The target was a thioredoxin family protein from Burkholderiales, or possibly one domain of it. Its binding site spanned strands, helices and loops, and combined a hydrophobic patch with several acidic residues.

Target sequence: MQVVCLCAEWCGTCRDWRPVIDALARAHPQVRWRWLDIEDEADLLGDLDVETLPTLLVGRGDRVLFFGSVLPKAELVKRLVESLATQEHAAAVDGDVAALWQRLR

Starting antibody Fv: VH: EVQLVESGGGLVQPGGSLKLSCAASGFTFSSHKMNWVRQAPGKGLEWVARIYEPLLGSDTYYADSVKDRFTISRDDSKNTAYLQMNNLKTEDTAVYYCARFASVGRNGNEYWGQGTLVTVSS VL: QTVVTQEPSLTVSPGGTVTLTCGSSTGDGRGIRFANWVQQKPGQAPRGLIGSTTRRFSGTPARFSGSLLGGKAALTLSGVQPEDEAEYYCLLLNVYSVVFGGGTKLTVL

The two are predicted to dock like this:
């Protein structure tokens, strides 16, 4: 399972979020974590827009399990990741989100 | 076709209570955050409350002006969001809209209901 | 608390061009990248026009464009029509809340 955090250095919430994500990554070593800067990785994103930041993209194998803006709360993301670890069905996402996942997996 | 339909508005005395409903159709309601926004007569738009989708714990956030008096909730089996309004004040008089702001990915549009009027008057 | 500031009113001639601005009081002008623009005509529900500062929603006429301008979000109407006479709200989205500006009343004369 891979958790991709979409963020930007100019976003204050993202700057506060980064050390929280790093701690979650250390506590969950069996999960692959990626910090994706939307400015630096603009070509990878293509035409994909996000509602706001931070946004999480979570997938396993060929399936996207979650895509959406999230509260910068460690306990919430921990519960989300643990819930998604046993989720069998894919999330209903736009083609651009599915394409981004295929580029990242 | 996406539709949001508010109901439950009316005339109520100060200190009273009222519960608004927002019936949603035409989209997967359980995948979206929902918001209430109000507009006092002759005034601008004011955000009131948000509820997150169930996968994110259905967490709620409120404007300071309504915190501890109003409760947003959702029933995903009925595709309906609610706003329970307690201890109503005259300054709560407004048209109340439910709204779904831009959704997941790039295909999301912003949708608004037609509004329901709440009048708080003695 | 974040305050969103808009021009109270603007006037434009039919066929003209006008730019509405949306500023934030928090000092982080980069939060303006998540501005939405909403149109409201008298007696009607609000209608979303633009999200994520620059993205036109489906059904938004091409004469409406969103941009970043000098640390503010901007809504530009080019070739203004009489039916564009309305109130325009800017709103800033973050993960906690939504903050509306005071609205700009656009008069088409």

Binder residues carry H: or L: for the heavy or light chain, target residues have no prefix, and numbering is sequential along each chain. All structures and outcomes were computed rather than measured, and real binding may differ. Each mutant was compared with the incumbent, the best design up to that point.

The first mutant carried H:Leu55Thr in CDR-H2, where the leucine had rested against Phe66 and Leu80. The predicted outcome for binding was a steep decline. The mutant could not be placed reliably on the target, perhaps because a short, polar side chain covered these hydrophobic residues poorly.

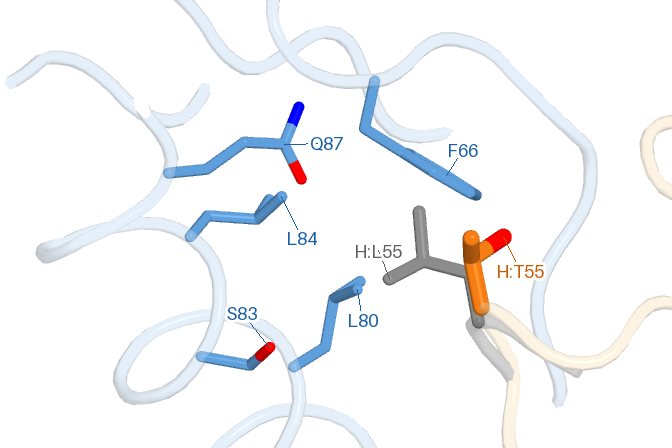
H:Leu55Thr overlaid on the incumbent's pose, with the old side chain gray, the new one orange, and target residues including Phe66 and Leu80 blue. These views use one predicted model apiece and draw its polar contacts as dashes; the text follows the consensus of the predictions, so the two can differ.

L:Phe34Tyr added a hydroxyl to a CDR-L1 ring that lay among Trp10, Glu51, Thr52 and Leu53. The model indicated severely impaired binding. No dependable complex emerged, suggesting that the enclosure lacked room or a partner for the hydroxyl.

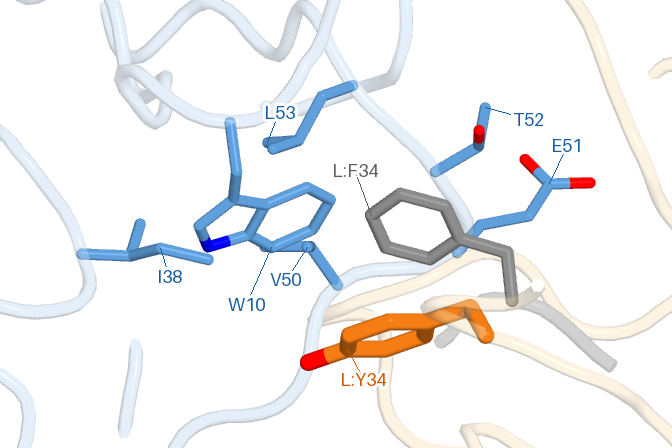
L:Phe34Tyr overlaid on the incumbent's pose, beside Trp10, Glu51, Thr52 and Leu53.

H:Leu55Pro replaced the leucine next to Phe66 and Leu80 with a cyclic residue. The computed result was a large loss of engagement. The binder's position was uncertain. Like threonine, proline probably lacked leucine's hydrophobic reach, and it may also have bent the loop.

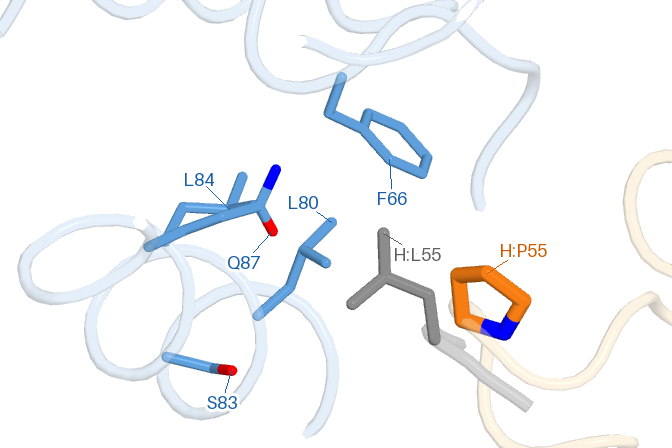
H:Leu55Pro with Phe66, Leu80 and Leu84.

L:Leu93Arg changed a CDR-L3 residue whose backbone hydrogen-bonded to Thr52. Contact with the target was expected to weaken. Arginine formed a salt bridge with Glu51, but the Thr52 bond disappeared, as did one between H:Tyr61 and Lys73. The new charge pair apparently did not repay those losses.

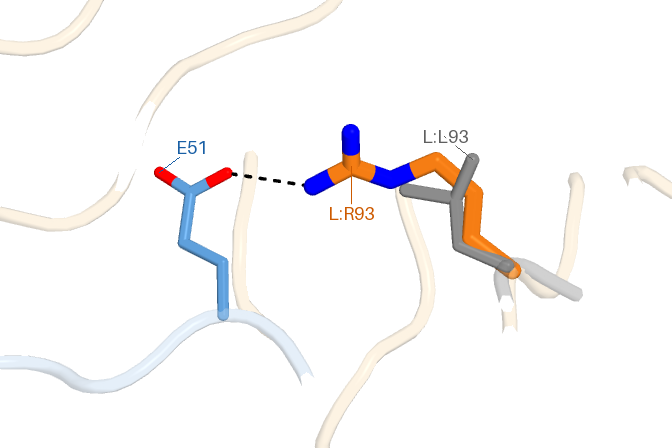
L:Leu93Arg beside Glu51.

H:Ala102Lys lengthened a CDR-H3 residue that had only grazed Glu51. Predicted binding improved, and this mutant became the incumbent. Lysine lay along Asp49, Val50 and Glu51, where its length and positive charge plausibly suited the acidic loop. Elsewhere, L:Phe34 reached Val50 and L:Arg55 bonded to the Asp47 backbone, while L:Arg30 left Trp10.

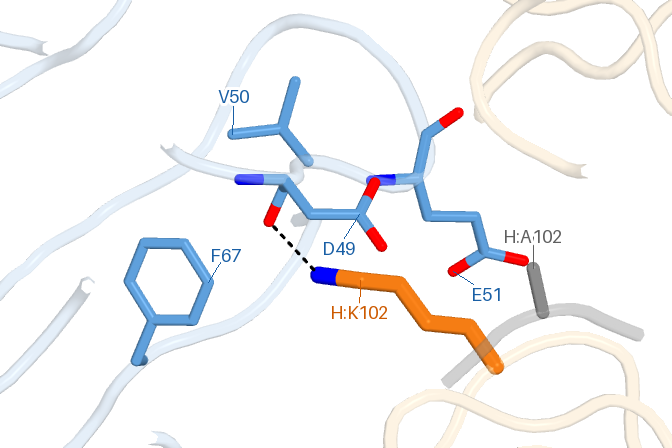
H:Ala102Lys with Asp49, Val50 and Glu51.

L:Val95Thr altered a CDR-L3 valine nestled against Pro54, Val70 and Leu71. Modelled binding was greatly impaired, with no trustworthy arrangement of the complex. Because the two side chains are similar in shape, the likely cost was a hydroxyl in nonpolar surroundings.

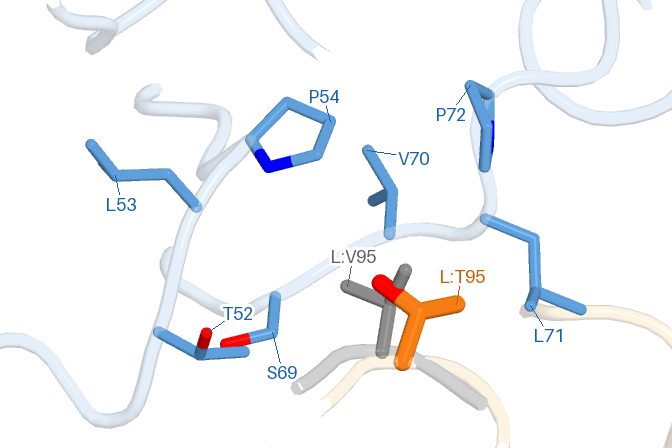
L:Val95Thr overlaid on the incumbent's pose, near Pro54, Val70 and Leu71.

L:Leu93His put a ring at the position whose backbone bonded to Thr52. The outcome was a predicted loss of engagement. Histidine only brushed Glu51 and Thr52, although L:Arg30 regained Trp10. Both replacements of this leucine lost the backbone bond, so its side chain may have helped position the loop.

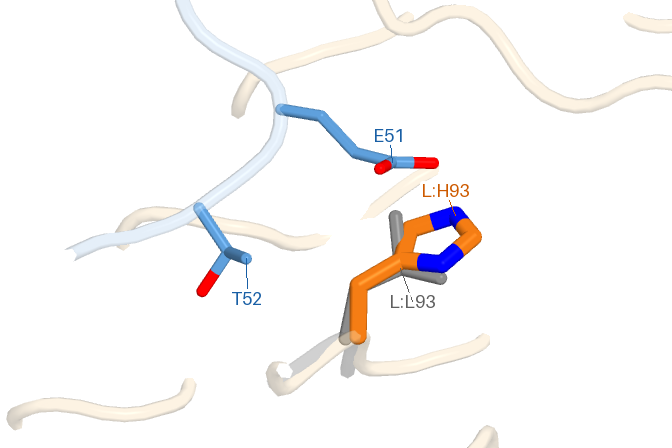
L:Leu93His beside Glu51 and Thr52.

H:Leu56Phe enlarged a CDR-H2 residue seated among Phe66, Val70, Leu76 and Leu80. Binding was expected to weaken sharply. The model found no convincing placement, possibly because the rigid ring was too bulky for a hollow that accommodated leucine.

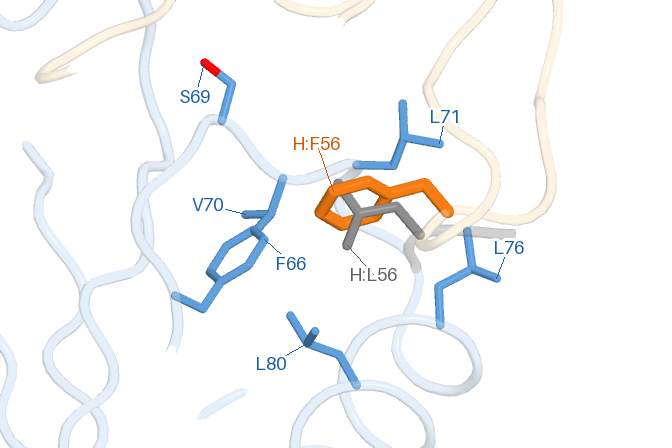
H:Leu56Phe with Phe66, Val70, Leu76 and Leu80.

L:Phe34Tyr was then tested in the design carrying H:Lys102, where the phenylalanine touched Trp10 and the stretch from Val50 to Leu53. Predicted binding declined steeply. The complex was again unresolved, consistent with a poorly tolerated hydroxyl in either background.

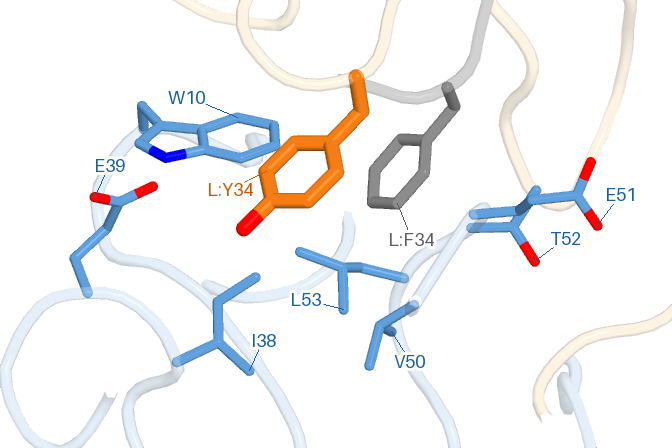
L:Phe34Tyr with Trp10 and Val50 through Leu53.

H:Tyr52Ala removed a CDR-H2 ring that leaned on Leu71. The model reported much poorer binding and gave no reliable geometry. Alanine probably left a gap beside Leu71 and may have given its own loop less support.

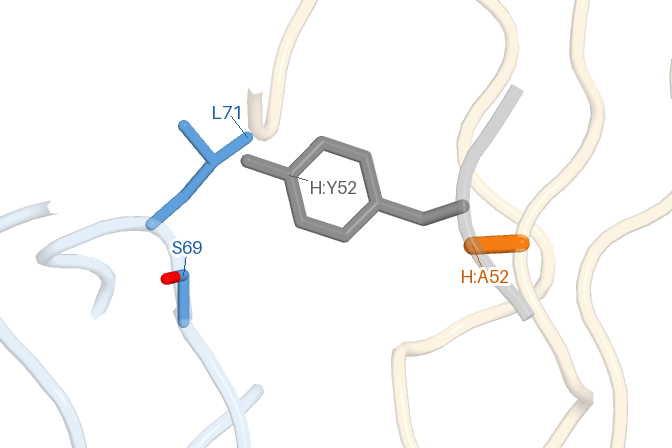
H:Tyr52Ala near Ser69 and Leu71.

H:Val104Gly removed a CDR-H3 side chain in marginal contact with Phe67 and Val93. The computed outcome was improved engagement, and the substitution was carried forward. Glycine itself made only light contacts, but neighbouring H:Gly105 gained a backbone-to-backbone hydrogen bond with Asp49, and L:Arg30 returned to Trp10. Less bulk or more flexibility presumably let CDR-H3 settle against the acidic loop.

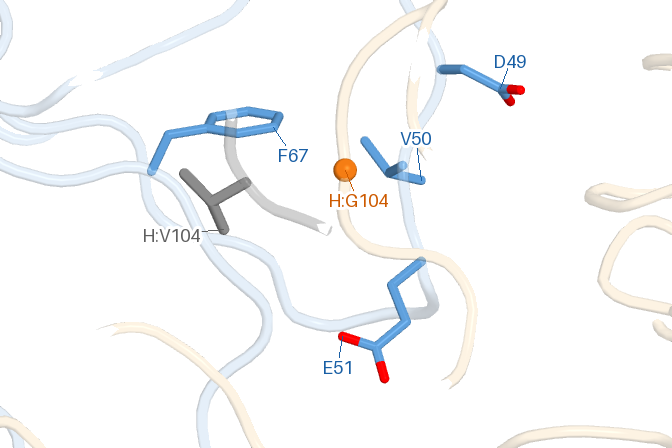
H:Val104Gly, with the earlier binder overlaid on the new pose, near Asp49, Glu51 and Phe67.

H:Gly104Tyr placed a large ring where glycine had skimmed Asp49, Val50, Glu51, Phe67 and Asp94. Contact with the target was predicted to weaken. Tyrosine settled on Phe67, but the bonds from H:Gly105 to Asp49 and H:Lys102 to Val50 were lost, and H:Leu55 left Phe66. As with valine, a side chain here seemed to hinder the backbone's approach.

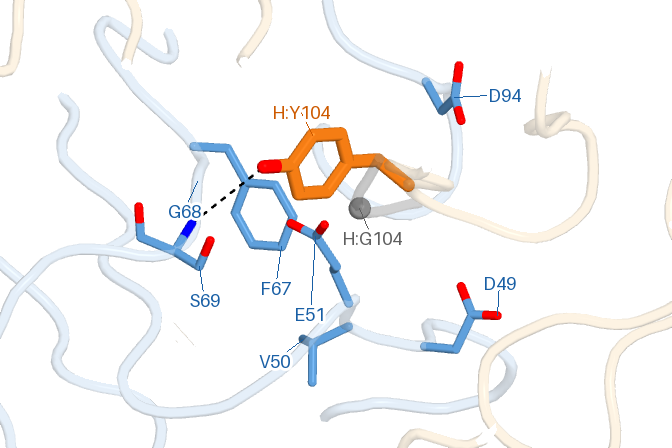
H:Gly104Tyr with Asp49, Phe67 and Asp94.

L:Tyr96Met exchanged a CDR-L3 ring lying against Leu71 and Pro72 for a flexible chain. The result was a decline in predicted binding. Methionine scarcely reached Leu71, and the contacts of H:Asp59 with Leu71 and L:Arg55 with Asp47 also went. A broad ring probably covered this surface better.

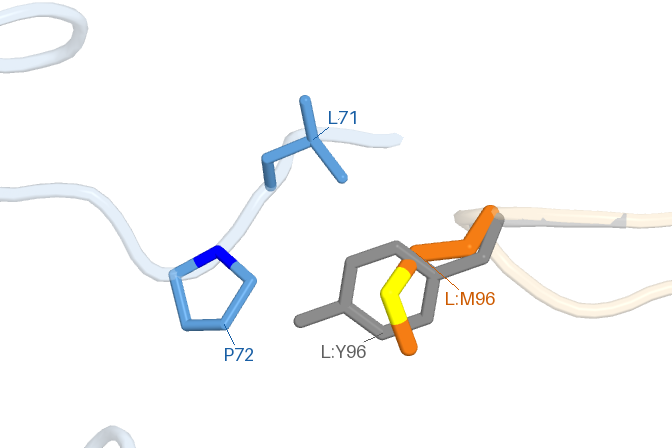
L:Tyr96Met beside Leu71 and Pro72.

H:Asp59Asn neutralized a CDR-H2 residue that touched Leu71 and formed a salt bridge with Lys73. Modelled binding was essentially unaltered, and the incumbent stayed. Asparagine kept the Leu71 contact without the salt bridge, while H:Tyr61 lost its bond to Lys73 and L:Val95 left Leu71. Pairing with Lys73 thus appeared to contribute little.

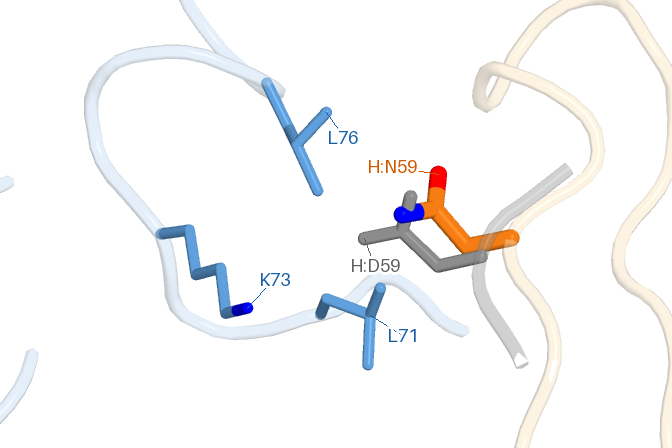
H:Asp59Asn with Leu71 and Lys73.

H:Gly105Ser added a side chain to the CDR-H3 residue whose backbone paired with that of Asp49. The predicted loss of engagement was large. Serine hydrogen-bonded to Asp94, but the Asp49 pairing vanished, along with bonds from H:Asn107 to Asp94, H:Lys102 to Val50 and H:Tyr61 to Lys73. The loop's fit may have depended on a conformation accessible mainly to glycine.

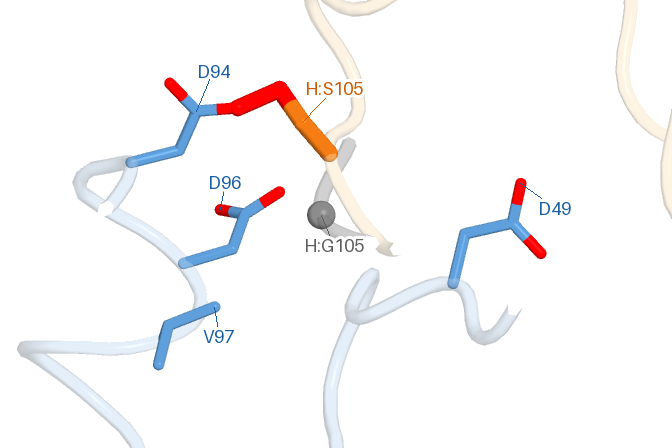
H:Gly105Ser near Asp49 and Asp94.

H:Lys33Tyr replaced a CDR-H1 lysine that touched Ser69 and hydrogen-bonded to its backbone. Binding was expected to weaken greatly. Tyrosine bonded to Glu51 instead, H:Leu56 lost Val70, and CDR-H3 gained a bond to Glu51 while losing those to Val50 and Asp96. The lysine had likely helped keep the heavy-chain loops aligned on the target.

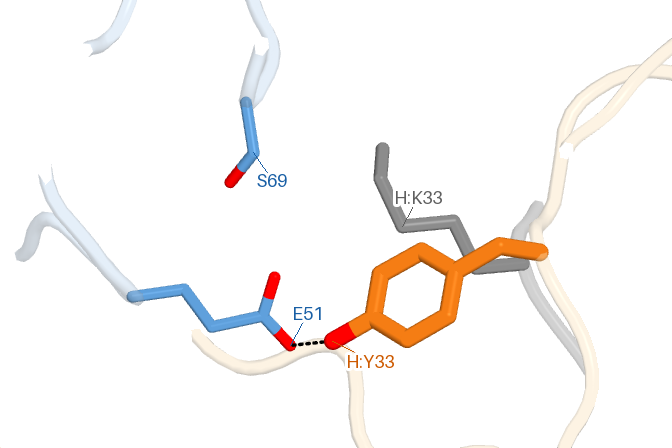
H:Lys33Tyr with Glu51 and Ser69.

L:Asn94Thr changed a CDR-L3 residue in glancing contact with Thr52. Predicted binding improved, and the mutant became the incumbent. Threonine touched Thr52 just as lightly. Elsewhere, the H:Arg106 backbone bonded to Asp94, L:Ser52 traded a hydrogen bond with Asp49 for packing against it, and H:Lys102 lost its bond to Val50. These shifts did not clearly explain the gain.

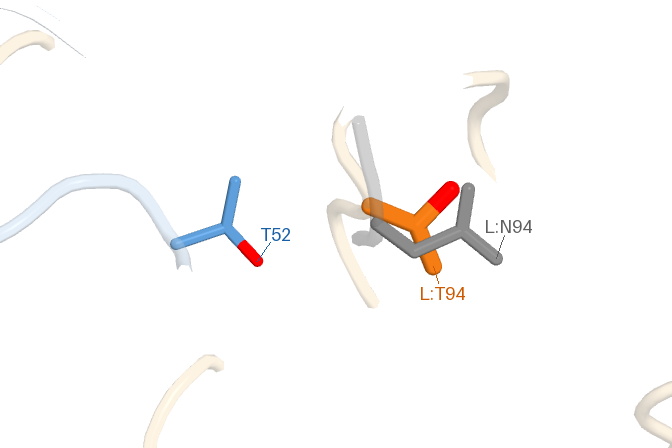
L:Asn94Thr beside Thr52.

The best design overall was H:Ala102Lys/H:Val104Gly/L:Asn94Thr. It was predicted to bind far better than the start, and its interface was modelled with confidence.

Final sequence: VH: EVQLVESGGGLVQPGGSLKLSCAASGFTFSSHKMNWVRQAPGKGLEWVARIYEPLLGSDTYYADSVKDRFTISRDDSKNTAYLQMNNLKTEDTAVYYCARFKSGGRNGNEYWGQGTLVTVSS VL: QTVVTQEPSLTVSPGGTVTLTCGSSTGDGRGIRFANWVQQKPGQAPRGLIGSTTRRFSGTPARFSGSLLGGKAALTLSGVQPEDEAEYYCLLLTVYSVVFGGGTKLTVL

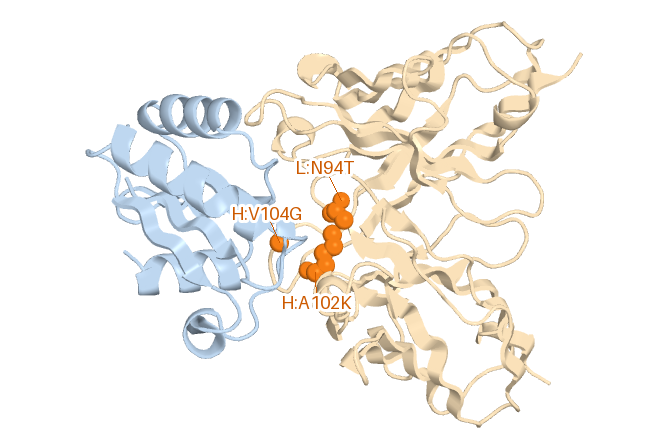
The final complex, with the target pale blue, the binder pale orange and the side chains that differ from the start as orange spheres.

The predictions favored closely fitted nonpolar side chains on the target's hydrophobic surfaces: H:Leu55 and H:Leu56 against Phe66 and Leu80, L:Val95 against Pro54 and Val70, and L:Phe34 beside Trp10. Around Leu71, they preferred the aromatic rings of H:Tyr52 and L:Tyr96. At the acidic loop around Asp49, they favored a long, positive side chain at H:102 and glycines at H:104 and H:105, which appeared to permit backbone pairing. H:Lys33 and L:Leu93 supplied hydrogen bonds to Ser69 and Thr52, threonine was preferred at L:94 for unclear reasons, and the charge at H:59 seemed dispensable. The changes to avoid, by these predictions, were added polarity or bulk in the snug hydrophobic contacts, removal of the rings around Leu71, and new side-chain contacts gained at the expense of backbone hydrogen bonds to Asp49, Thr52 or Ser69.